The binder, a nanobody, covers a patch of helices and adjoining loops on a Retrotrans gag domain-containing protein from Abeliophyllum distichum. The surface mixes hydrophobic, aromatic and charged side chains.

Target sequence: MGARTRSTPKERLISIKQGRTETLRSYMDRFSKRIVEVDKISDDAALMAVLSGLRTRTRFWWSVHEDGPATYQDFLVRAKKHIGAEEATSDQENDRPDRKDSTKGKEKDLKN

Starting binder: EVQLVESGGGLVQAGGSLRLSCVASGITIGSGMMAWYRQPPGNERDWVATILGSSTLYADSVKGRFTVSRDNAKNTLYLQMNSLEPEDTATYYCWDDYNAIWGQGTLVTVSS

Structure prediction before any mutation:
């Protein structure tokens, strides 16, 4: 909470942290709304800011630390893919046609 | 036995300089993301500077006055603070993103 008179849009951006129970989608929505307020932000700054706010020790956090995205755009692509996977898992009770337990692919997905 | 230990804080007159050190032990600081934060008396912890690889980012209030760097041979992160002002008075903390750990902090007091 930057209640200080000197908090700038960039400083407010880097202060956005993913909550303990906050989904990646929710964090990215909040971050995306705030980044448009930062005039002329560089790719490096955007990348550092978004990484700074990730909840640590999650599966996504480990993936970006093991193979760091080269750019902010690369980060966004990875985040979107991860969010899609999370939401597909949450929707498993909805009968998806591709979920028919075709043989070995499904078992590998469950292990991964 | 993984820890970060800050040092170099103290009392300095406005306009002066200090160099803070953050020595890592039990881990090797590589090119991963690390940062300096500060907590002014009675306030929340504010972001100061971040380093990732060779890229750096600074809060606007310190840009041009502070320089973050690291020396991998000494396993140490530095913050060079020039042209200090009373508003820079705070406890300064080192953060290592890969290990998700904070240092204990070092107090900087800038007198007018």
């Amino acid at each position: 909470m930057g209640a200080r008179t000197r908090s700038t849009p960039k400083e407010r951006l880097i202060s956005i942290k993913q909550g303990r129970t906050e989904t990646l989608r929710s964090y990215m929505d909040r971050f995306s709304k705030r980044i448009v307020e930062v005039d002329k932000i560089s790719d490096d700054a955007a990348l550092m800011a978004v990484l700074s706010g990730l909840r640590t020790r999650t599966r996504f956090w480990w993936s970006v630390h093991e193979d760091g995205p080269a750019t902010y755009q690369d980060f966004l692509v990875r985040a979107k893919k991860h969010i899609g996977a999370e939401e597909a898992t949450s929707d498993q009770e909805n009968d998806r046609p591709d979920r028919k337990d075709s043989t070995k692919g499904k078992e590998k997905d469950l292990k991964n | 036995e993984v820890q970060l230990v800050e040092s170099g804080g103290g009392l300095v007159q406005a306009g002066g300089s200090l160099r803070l050190s953050c020595v890592a032990s039990g881990i090797t600081i590589g090119s991963g993301m690390m940062a300096w934060y500060r907590q002014p008396p009675g306030n929340e912890r504010d972001w100061v500077a971040t380093i990732l690889g060779s890229s750096t980012l600074y809060a606007d209030s310190v840009k041009g006055r502070f320089t973050v760097s690291r020396d991998n041979a000494k396993n140490t992160l530095y913050l060079q603070m020039n042209s200090l002002e009373p508003e820079d008075t705070a406890t300064y903390y080192c953060w290592d993103d890969y290990n998700a750990i904070w240092g204990q902090g070092t107090l900087v007091t800038v007198s007018s």

Residues are numbered sequentially along each chain, not by an antibody convention. Each mutant is made from the incumbent, the best binder so far, and compared with it. All structures and outcomes here are computed, not measured.

The first mutant is Y98->G/A100->R, in CDR3, where Y98 packs against the target's W62 and A100 against its T56. With these mutations in place, the binder appears, by prediction, to underperform the incumbent badly. No reliable pose emerges. Losing an aromatic ring may be costly, as may bringing a positive charge near the target's R57.

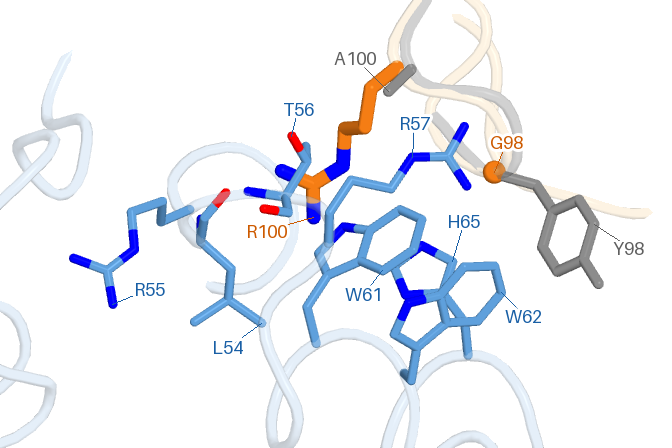
Y98->G/A100->R overlaid on the incumbent's pose near target T56, R57 and W62, with old side chains gray, new ones orange and target residues blue. Throughout, dashed lines are the polar contacts of just the one model drawn; some don't hold up in repeat predictions, and the text doesn't count them.

L57->M/Y58->F alters CDR2. L57 rests on the target's A45 and M48, and Y58 makes a backbone hydrogen bond to its K10. This mutant is expected to bind more weakly than the incumbent. Its placement is uncertain, and the old contacts do not explain why: methionine stays hydrophobic, and phenylalanine keeps the backbone.

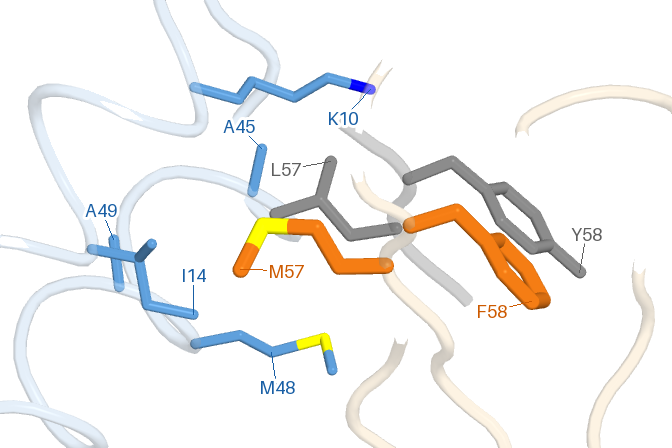
L57->M/Y58->F beside target K10, A45 and M48.

W95->Y/D97->G returns to CDR3. W95 has no lasting contact with the target, while D97 hydrogen-bonds to the target's H65. The binder's predicted hold loosens sharply, and no dependable pose is found. Glycine cannot make a side-chain hydrogen bond and makes loops more flexible, though W95 may also support the binder's own structure.

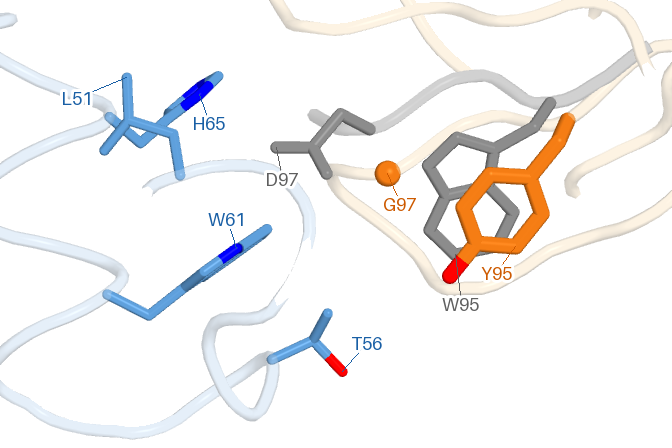
W95->Y/D97->G beside target L51, W61 and H65.

D97->F/Y98->S replaces the binder's links to target H65 and W62, respectively. The mutant looks like a far worse binder than the incumbent in the prediction, which cannot place it with confidence. Phenylalanine has no polar group for the histidine, and serine offers little surface to the tryptophan, so either could be responsible.

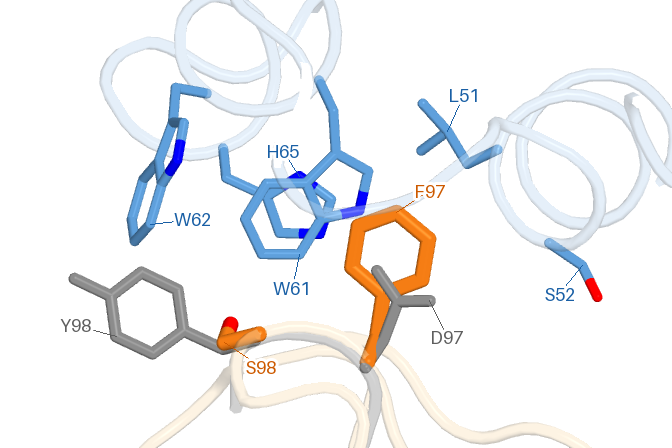
D97->F/Y98->S overlaid on the incumbent's pose near target W61, W62 and H65.

S55->Y/N99->L spans two loops. S55 in CDR2 hydrogen-bonds to the target's D44, and N99 in CDR3 makes a backbone hydrogen bond to its R57. Per the model, the pair probably impairs recognition severely. The pose is unresolved. Tyrosine may be too long to reproduce serine's bond, while leucine could affect the backbone bond only indirectly.

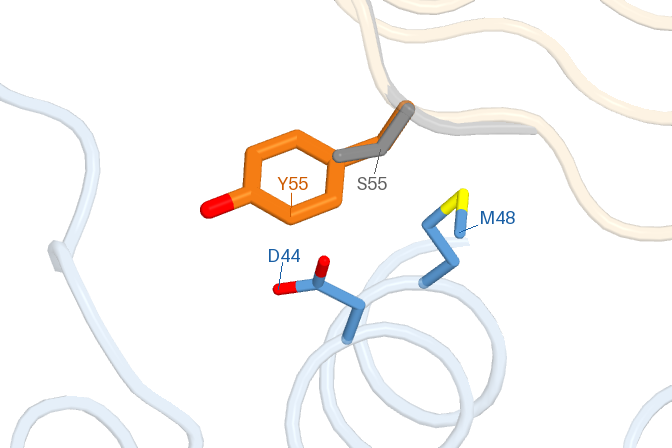
S55->Y overlaid on the incumbent's pose near target D44 and M48.

In T56->P/L57->E, the binder's T56 only grazes target M48, while L57 lies against both A45 and M48. The mutant is predicted to lose much of its affinity, and it has no convincing pose. Glutamate would put a charge on a hydrophobic patch near the target's acidic D44, and proline may distort CDR2.

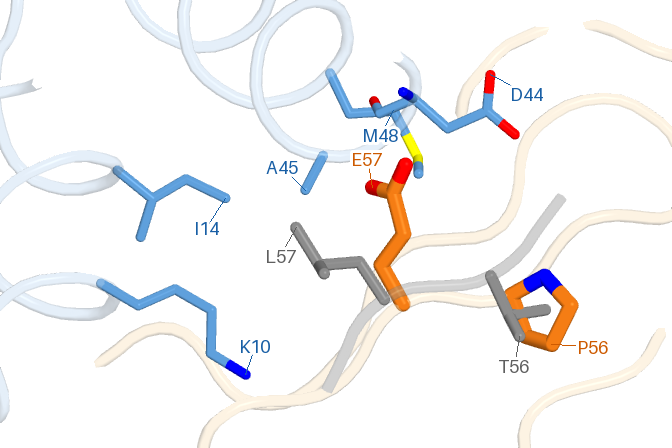
T56->P/L57->E overlaid on the incumbent's pose near target D44, A45 and M48.

Y58->R/A59->V changes the residue whose backbone bonds to target K10 and the alanine that touches target E11. With these in place, the modelled binder falls far short of the incumbent. No pose can be trusted. Arginine might be repelled by the lysine, or valine's branching might disturb the neighbouring backbone bonds.

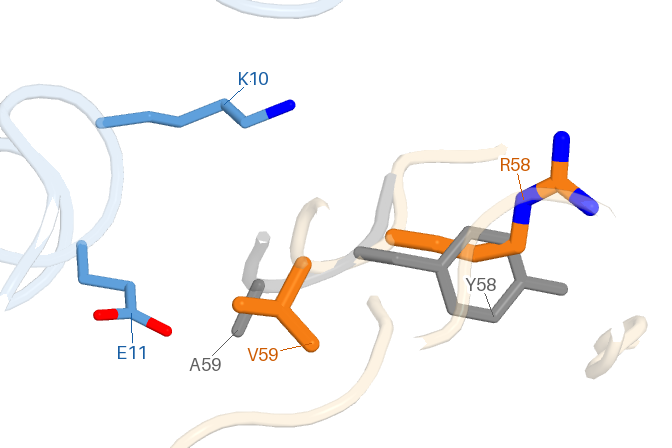
Y58->R/A59->V beside target K10 and E11.

L52->Y/Y58->N stays in CDR2, where L52 packs against the target's M48 and Y58 bonds to its K10 through the backbone. Binding is predicted to be weaker than the incumbent's. Yet Y52 reaches both M48 and L51 on the target, and N58 keeps the backbone bond, so contacts do not account for the loss. Every mutant replacing Y58 has fared worse, hinting that the tyrosine matters, although it is never changed alone.

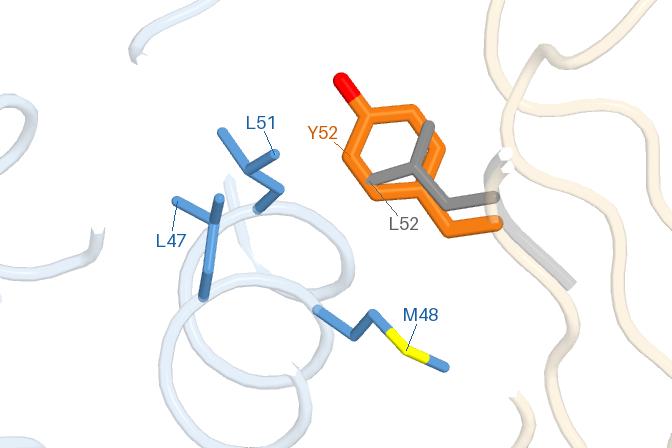
L52->Y beside target L47, M48 and L51.

M33->H/L57->I involves M33 in CDR1, which sits on the target's L51 and S52, and L57, which covers its A45 and M48. The computed hold on the target loosens greatly, leaving no credible pose. Histidine is more polar and less pliable than methionine, and isoleucine branches closer to the backbone than leucine. Either might spoil the fit against this helix.

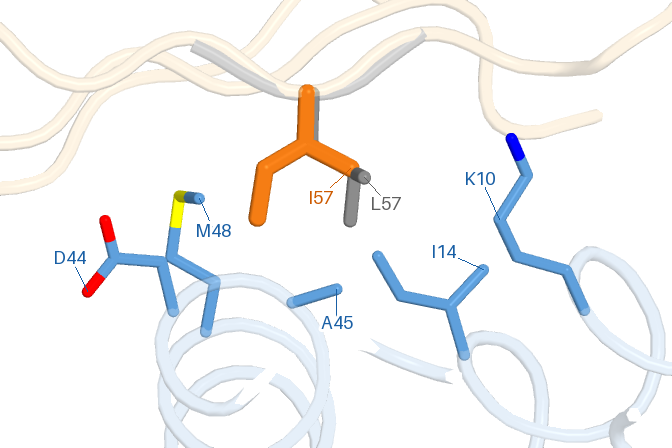
L57->I overlaid on the incumbent's pose near target A45 and M48.

Y98->W/A100->L enlarges the CDR3 residues that touch target W62 and T56. In the prediction it looks like neither a better nor a worse binder than the incumbent. W98 leans on the target's H65 instead of W62, and L100 spreads over its T56, R57 and W61. There seems to be room for bulk here, but with no net benefit the starting design stays.

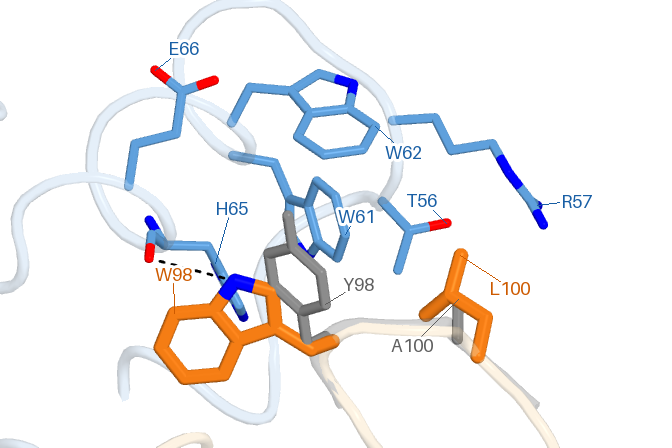
Y98->W/A100->L beside target T56, R57, W61, W62 and H65.

L57->M/D97->H alters the leucine on target A45 and M48 and the aspartate bonded to target H65. Per the model, recognition is probably left about as it was. M57 keeps both partners and adds the target's K10. H97 gives up H65 but hydrogen-bonds to the target's W61 and L51 backbone and touches its S52, while binder S55 now packs against D44. The new bonds may offset the lost one, and methionine's fit here casts suspicion on Y58->F in the earlier pairing. The incumbent is retained.

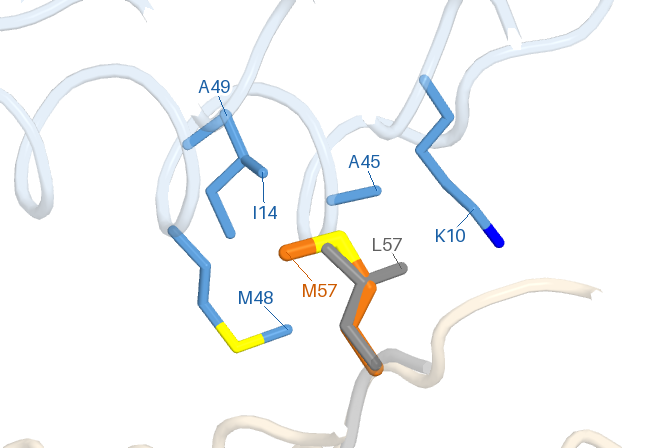
L57->M beside target K10, A45 and M48.

T56->V/Y98->F removes a hydroxyl from each of two residues, one brushing target M48 and the other packed on target W62. The mutant is predicted to gain affinity, and it becomes the incumbent. V56 still only brushes M48, and binder T50 loses its contact with that residue. F98, however, nestles among the target's W61, W62 and H65 and makes a backbone hydrogen bond to R57. A less polar ring may suit this aromatic cluster, though the two mutations are not separated.

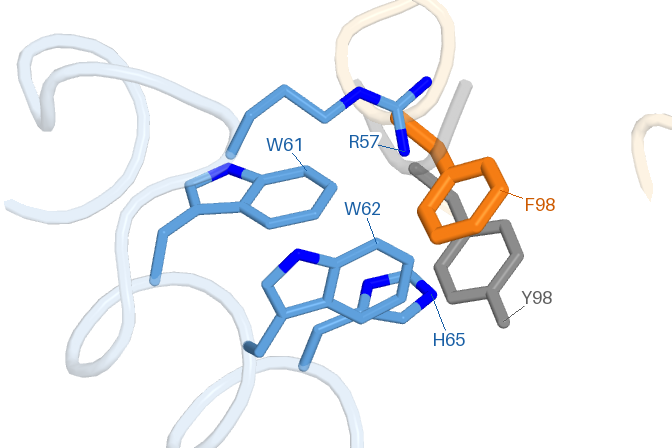
Y98->F beside target R57, W61, W62 and H65.

A59->R/F98->R replaces the alanine against target E11 and the phenylalanine in the aromatic cluster. With both arginines in place, the binder is predicted to outbind the incumbent, and both are carried forward. R59 packs against E11 and forms a salt bridge with it, while R98 keeps only H65. Elsewhere, binder T50, L52 and S55 pick up packing on target M48, L47 and D44, respectively, and binder K63 no longer lies near the like-charged K10. Better charge pairing and a closer-seated CDR2 plausibly outweigh the lost aromatic contacts.

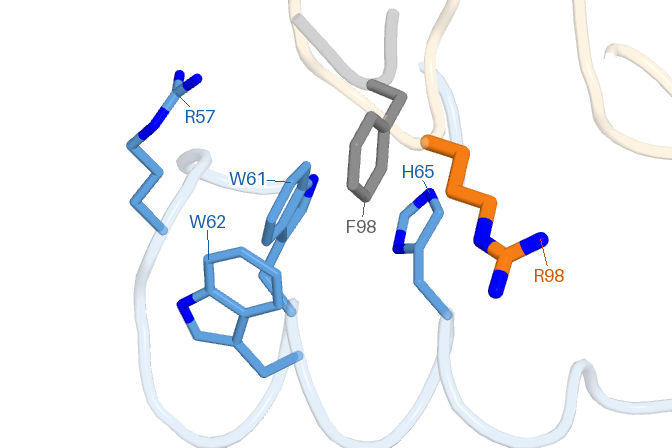
F98->R beside target R57, W61, W62 and H65.

I51->L/L57->A changes a CDR2 residue that scarcely meets target M48 and the leucine that now spans target K10, A45 and M48. The mutant is expected to bind far more weakly than the incumbent, and its pose is undetermined. Alanine is probably too short to bridge those residues, although changing I51 could also shift the loop.

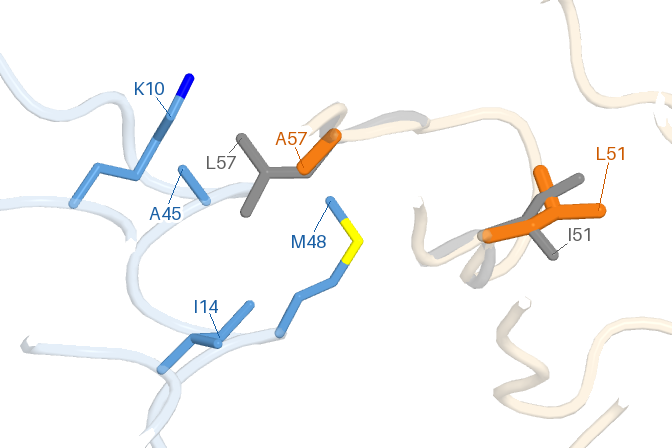
I51->L/L57->A overlaid on the incumbent's pose near target K10, A45 and M48.

D97->G/R98->W replaces two residues that engage the target's H65, by a hydrogen bond and by packing. The modelled hold loosens. W98 packs against target W61 and H65, but G97 merely skims T56 and W61, and binder M33 loses a contact with M48. Since tryptophan was tolerated at 98 earlier, the missing polar side chain at 97 is the likelier cause.

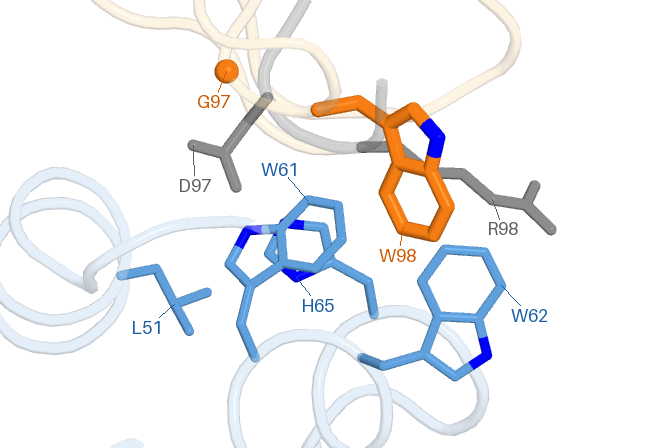
D97->G/R98->W beside target L51, W61, W62 and H65.

G53->R/V56->T changes a CDR2 glycine with no persistent target contact and restores threonine where valine grazes target M48. By prediction this looks like a better binder than the incumbent, and it takes over. R53 hydrogen-bonds to the backbone of the target's P69 and A70, while T56 remains marginal. In the framework, N43 gains packing on target R4 and W47 on target K10. Arginine's reach to a new loop is a plausible source of the gain, though it is not tested alone.

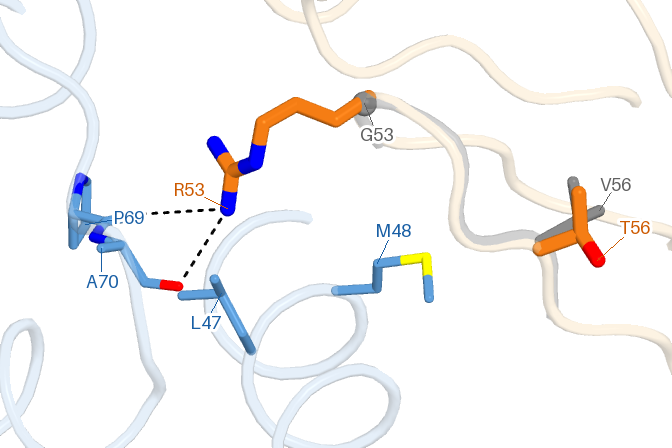
G53->R/V56->T beside target L47, M48, P69 and A70.

That mutant is the overall best. It carries G53->R/A59->R/Y98->R relative to the start, has a confidently modelled interface, and is predicted to bind far better than the starting design.

Final binder: EVQLVESGGGLVQAGGSLRLSCVASGITIGSGMMAWYRQPPGNERDWVATILRSSTLYRDSVKGRFTVSRDNAKNTLYLQMNSLEPEDTATYYCWDDRNAIWGQGTLVTVSS

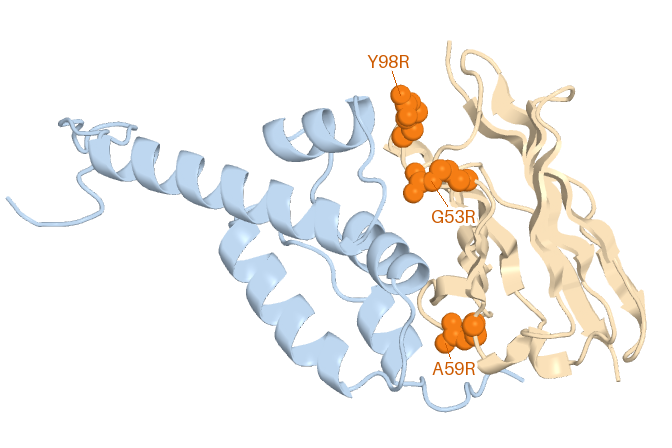
The whole final complex, with the target pale blue, the binder pale orange and side chains that differ from the start as orange spheres.

The predictions favor a hydrophobic centre with polar contacts around it. Binder M33, T50, L52 and L57 gather on the target's M48 and its neighbours. Position 57 seems to need leucine or methionine, and position 55 a small hydrogen-bonding partner for target D44. Around the target's K10 and E11, the favored arrangement keeps binder W47, Y58 and D60 and adds arginine at 59, while framework D46 pairs with target R4. Arginine at 53 reaches the backbone of the target's P69 and A70. In CDR3, position 97 appears to want a hydrogen-bonding side chain and 98 a large one, aromatic or arginine, near target H65, while N99 and A100 meet target R57, T56 and W61.

The predictions disfavor mutants with glycine or phenylalanine at 97, small residues at 98, alanine, glutamate or isoleucine at 57, or any of the replacements tried for Y58. Arginine does not suit every site, appearing in poor mutants at 58 and 100. Because mutations always come in pairs, each of these preferences remains an inference.